The target is the isochorismatase family protein YecD from Pseudomonadota.

Target sequence: MRSPLPPRGAVLLLIDLQCAIDHPSWGERNNPGAERQVARLLAHWRAQGWPVWHVRHDSTDATSHYRPGQPGHAFKPETAPIAGESIIPKQTNSAFIGTDLEKTLRDHGHDALVVAGVITNNSVEATVRMAGNLGLQAWLVADGCFTFARTDWHGTPRSAEDIHAMSLANLDGEYCTVVTADALLNALG

Starting binder sequence: SREEDKRALRSLLAKLEESVADKQEMLATGEPGSEKIARNVREMIEHTEALQEEVREALAALS

All structures and binding outcomes here are computational predictions, and none has been measured.

The first design pairs E43R with L51Q and ranks far lower than the start, which remains the incumbent. In helix 2 of the starting binder, E43 rests against target P32, and L51 against target A39 and E78. The variant has no reliable binding pose, so the cost cannot be divided between the charge reversal and the loss of a hydrophobic side chain.

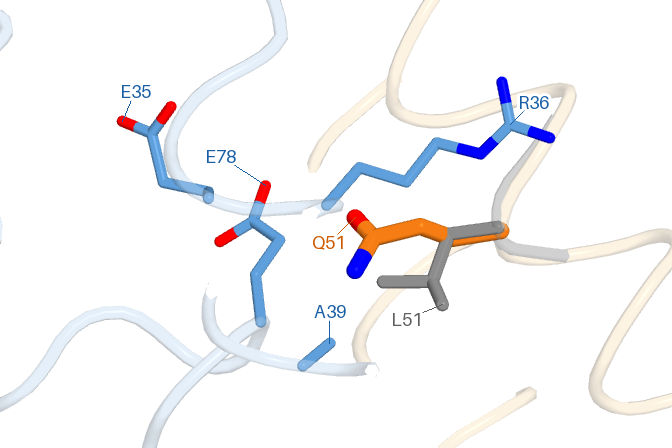
L51Q overlaid on the earlier pose near target E35, R36, A39 and E78, with the old side chain gray, the new one orange and target residues blue. Throughout, dashed lines are the polar contacts of just the one model drawn; the description keeps to bonds found in a majority of the models.

S19Y alone ranks far lower than the incumbent. Binder S19, in helix 1, hydrogen-bonds to target E78, and with tyrosine the binder cannot be placed with confidence. Tyrosine also has a hydroxyl, but carries it on a bulky ring that probably does not fit where serine does.

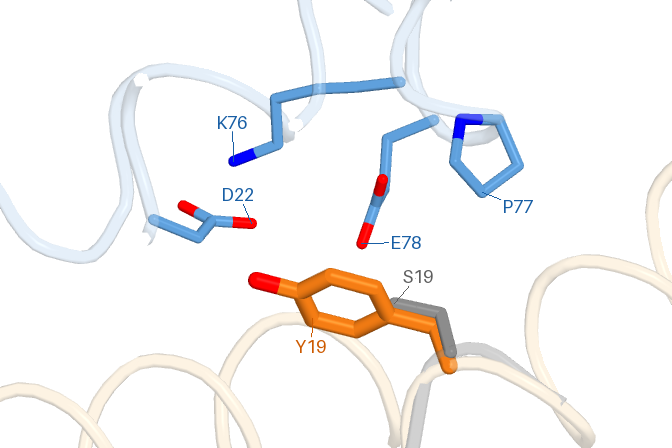
S19Y overlaid on the earlier pose near target D22, K76, P77 and E78.

Combining S19M with N40E also ranks far lower, with no dependable pose. Methionine cannot reproduce the serine's hydrogen bond to target E78. In helix 2, binder N40 lies against target E28 and hydrogen-bonds to the backbone of R29, so glutamate there introduces a charge beside an acidic residue. Either swap could be responsible.

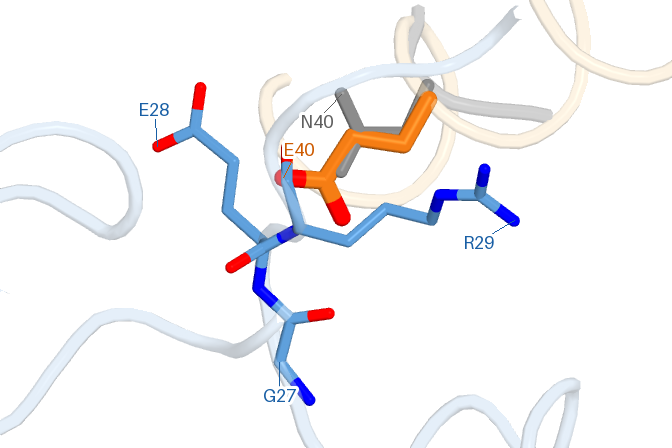
N40E overlaid on the earlier pose near target G27, E28 and R29.

The design carrying I37T and T48N ranks far lower, and its placement is uncertain. Both positions are in helix 2, where I37 covers target G27 and T48 hydrogen-bonds to target E78. One swap makes a nonpolar contact more polar and the other reshapes a hydrogen-bond donor, but their effects are not separated.

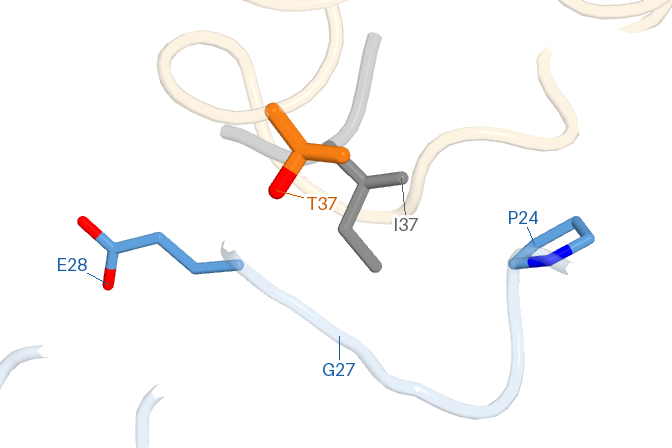
I37T with target P24, G27 and E28.

With E31S, the design ranks about level with the incumbent, which stays. E31, in the loop between the binder's helices, leans on target P24, whereas serine only grazes it. This contact appears to contribute little.

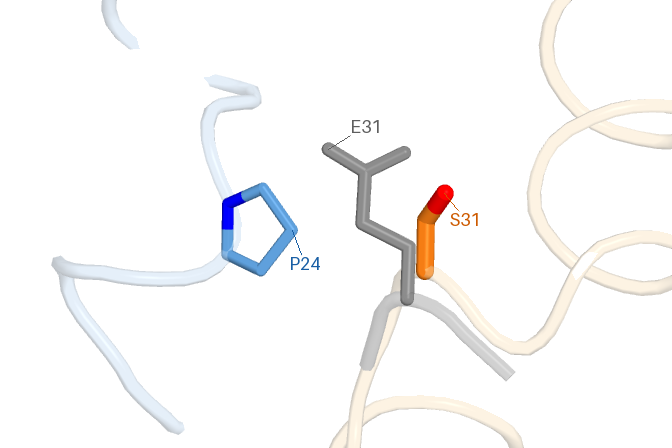
E31S with target P24.

T48H ranks far lower. Threonine donates a hydrogen bond to target E78, while the histidine variant settles into no convincing pose. Histidine can also donate, so the likely problem is size or geometry, which would fit the earlier result with asparagine too.

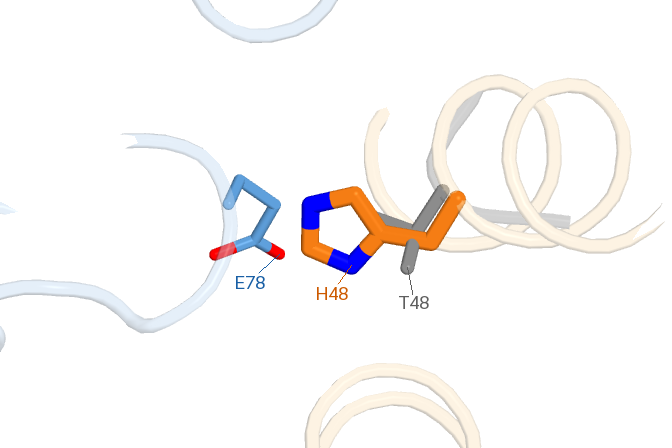
T48H overlaid on the earlier pose near target E78.

H47N ranks higher and becomes the incumbent. In helix 2, histidine sat against target P32 and G33; asparagine instead hydrogen-bonds to the backbone of P32 and contacts target R36. Binder K23 also gains packing against target D22, and binder L51 against target R36. The smaller amide plausibly supplies a well-placed bond while letting the helices seat more snugly.

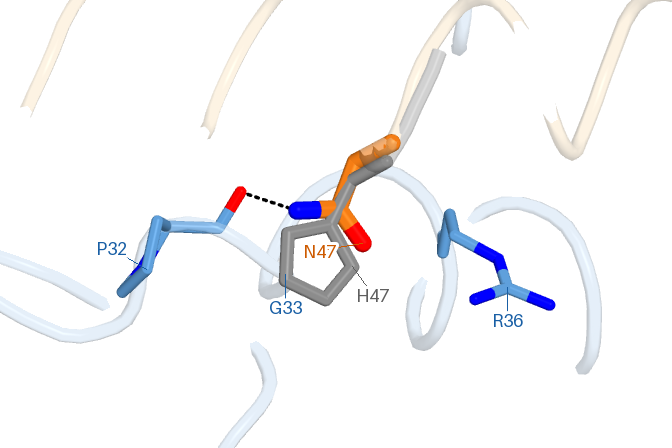
H47N with target P32, G33 and R36.

L16A together with L51E ranks far lower than the new incumbent and yields no reliable pose. The two leucines meet target E78 from different helices, with L16 also touching target P77 and L51 touching target R36. Alanine removes nonpolar surface, and glutamate puts a like charge near E78; either or both may matter.

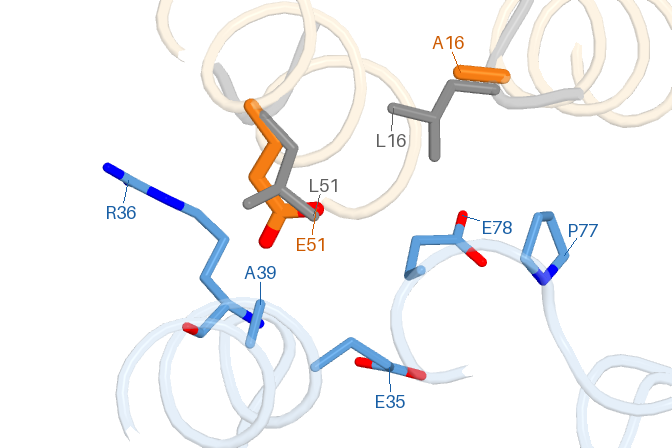
L51E and L16A overlaid on the earlier pose near target R36, A39, P77 and E78.

On its own, N40E ranks far lower. Glutamate retains a hydrogen bond to the backbone of target R29 but loses asparagine's packing against E28 and R29. The binder shifts, giving up the K23 packing with target D22, the N47 contact with target R36 and the T48 bond to target E78. The added length or charge seems to unseat the wider interface.

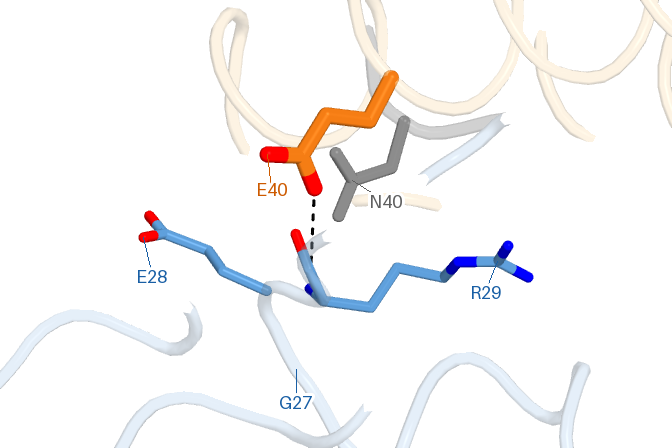
N40E with target G27, E28 and R29.

A design with K23E and N40D ranks far lower and cannot be confidently placed. Binder K23, in helix 1, forms a salt bridge with target D22, which glutamate would turn into repulsion. Aspartate keeps the size of N40 but lacks its amide donor and adds charge near target E28. Neither swap is tested alone.

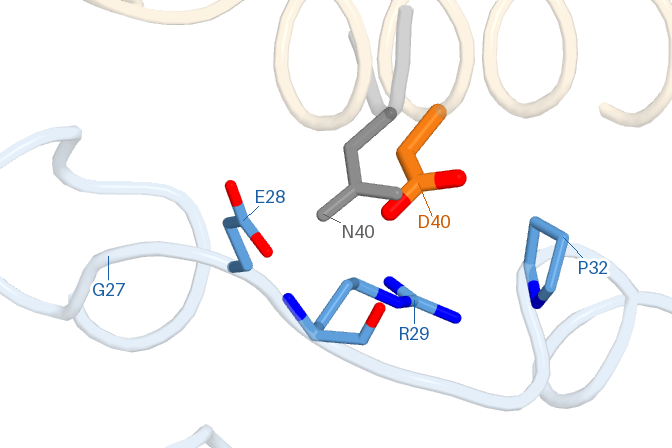
N40D with target G27, E28, R29 and P32.

K23F ranks far lower as well. The salt bridge to target D22 disappears, and the phenylalanine lies against target P77 in a shifted pose. Binder S19 loses its bond to target E78, while M26 and N40 lose packing against target P24 and R29, respectively. The lysine probably helps hold the binder in register.

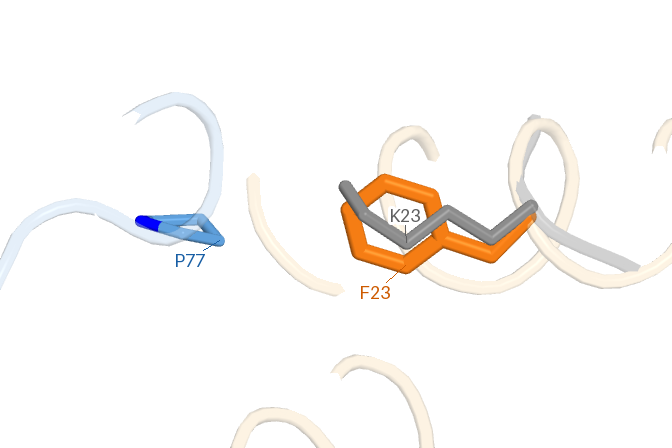
K23F near target P77, with the old binder overlaid on the new pose.

D5E with I37V ranks higher, and both swaps pass into the incumbent. Position 5, in helix 1, makes no persistent target contact with either acid, and valine touches target P24 and G27 just as isoleucine did. The contacts do not explain the gain, and neither swap can take sole credit.

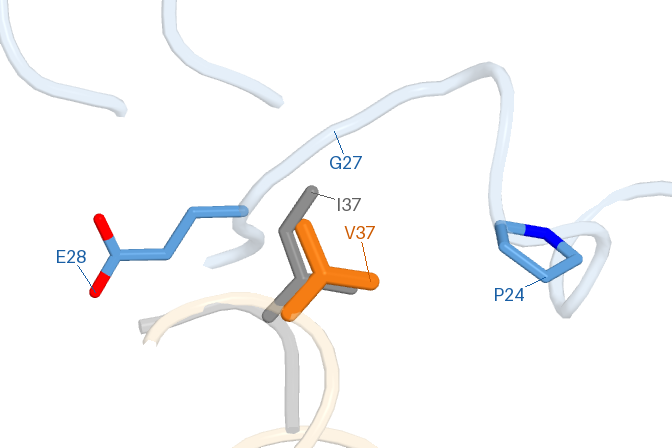
I37V with target P24, G27 and E28.

The pair K23L and E31Q ranks far lower, leaving the pose unresolved. Leucine cannot form the salt bridge to target D22, and glutamine replaces the loop residue beside target P24. Since position 31 tolerated serine and position 23 did not tolerate phenylalanine, loss of the lysine is the likelier cause.

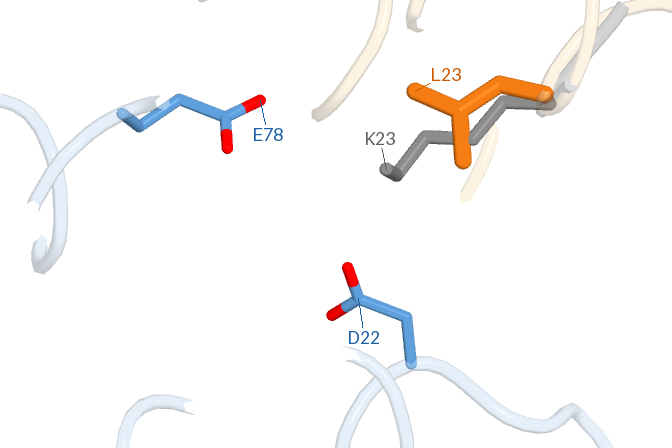
K23L overlaid on the earlier pose near target D22 and E78.

E31Y combined with N40R ranks far lower, without a credible pose. Tyrosine adds bulk beside target P24, and arginine is much longer than the asparagine that fits against target E28 and R29. A positive charge near E28 does not rescue this design, although the tyrosine confounds the comparison.

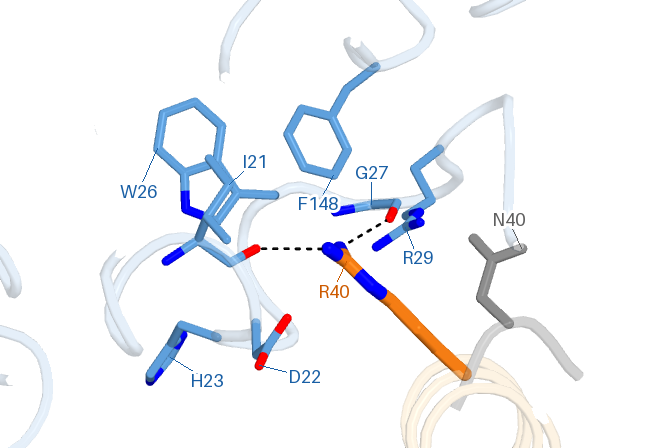
N40R with target residues including D22, H23, W26, G27 and R29.

L16V with K36R ranks lower. Valine loses the leucine's contacts with target P77 and E78. In helix 2, the new arginine keeps the lysine's contact with target E28 and adds a salt bridge to it. Binder K23 gains a salt bridge to target E78 but approaches the like-charged target K76 and loses packing against D22. Binder M44 picks up target P32, while N47 loses its bond to that residue's backbone and E31 leaves target P24. The new salt bridges apparently do not offset the losses.

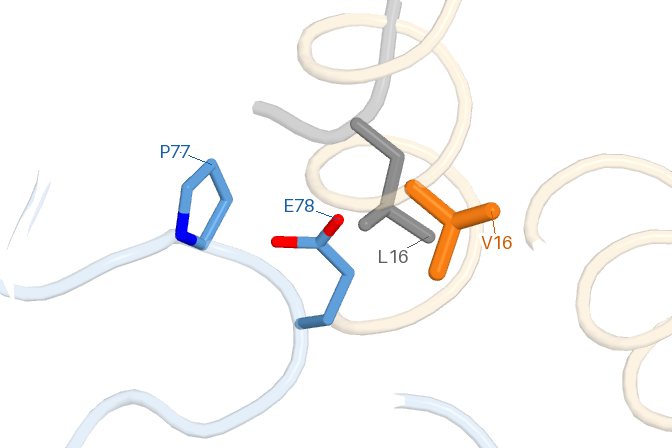
L16V with target P77 and E78.

The single swap L51V ranks far lower. Leucine spans target R36 and E78, whereas valine touches R36 and A39 and no longer reaches E78. Hydrophobicity alone is evidently insufficient: leucine's reach and shape probably matter, and valine's branched side chain is also less suited to a helix.

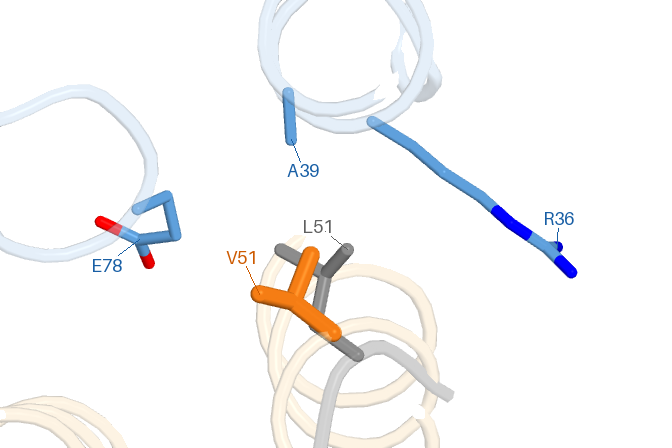
L51V with target R36, A39 and E78.

M26L plus V37A ranks lower. In helix 1, leucine preserves the methionine's contact with target P24, but alanine gives up the valine's contacts with P24 and G27 and only brushes target E28. Binder K23 and N40 also lose packing against target D22 and E28, respectively. The contacts point to alanine being too small, though the swap is not isolated.

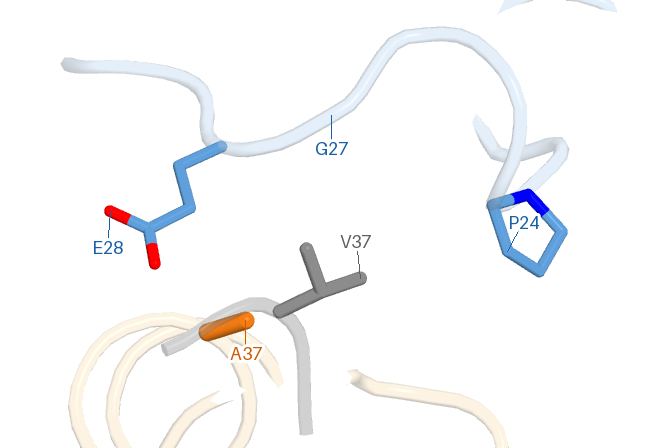
V37A with target P24, G27 and E28.

N40Q with L51H ranks far lower and has no trustworthy pose. Glutamine lengthens the amide that bonds to the backbone of target R29, and histidine puts a polar ring where leucine lay between target R36 and E78. Both positions have proved sensitive to single swaps, so either could account for the drop.

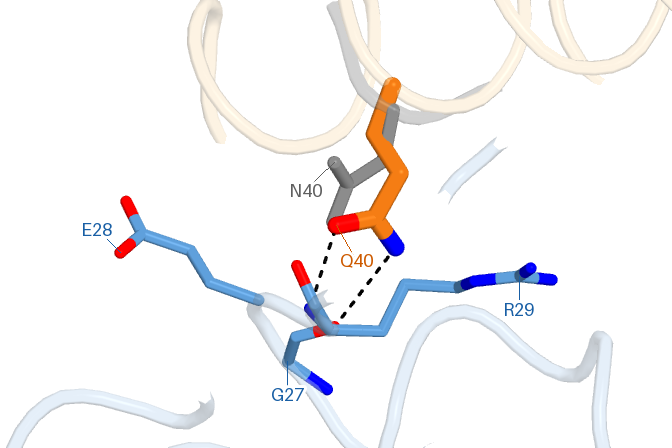
N40Q with target G27, E28 and R29.

The best design is therefore the incumbent carrying D5E, I37V and H47N. It ranks far higher than the start, and its interface is predicted with confidence.

Final binder sequence: SREEEKRALRSLLAKLEESVADKQEMLATGEPGSEKVARNVREMIENTEALQEEVREALAALS

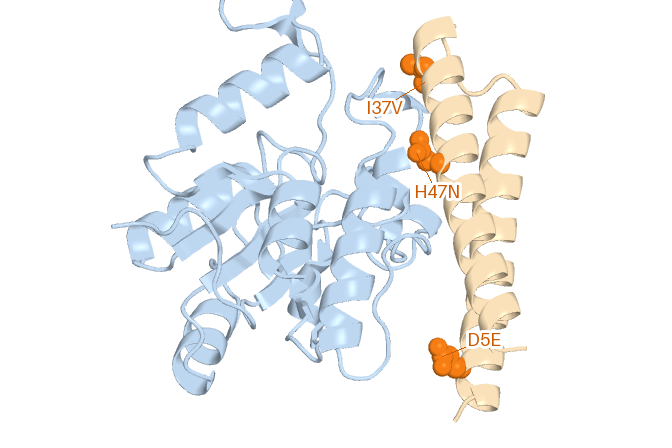
The final complex, with the target pale blue, the binder pale orange and the side chains that differ from the start as orange spheres.

On this target, the predictions favor a binder that surrounds target E78 with small hydroxyl donors, S19 and T48, and full-length leucines, L16 and L51. They also favor a positive side chain at binder position 23, where lysine pairs with target D22, and compact amides facing the target's loop backbone, N40 at R29 and N47 at P32. A medium-sized nonpolar residue at binder position 37, valine in the best design, covers target P24 and G27 alongside binder M26 on P24. Binder E54 forms a salt bridge with target R36 but was never varied, and loop position 31 accepts serine.

The predictions argue against bulky residues at binder positions 19 and 48, removing the charge at 23, acidic or longer side chains at 40, and shortening the leucine at 51. Evidence from paired swaps also disfavors, less directly, smaller residues at 16, polar residues at 51, and alanine or threonine at 37.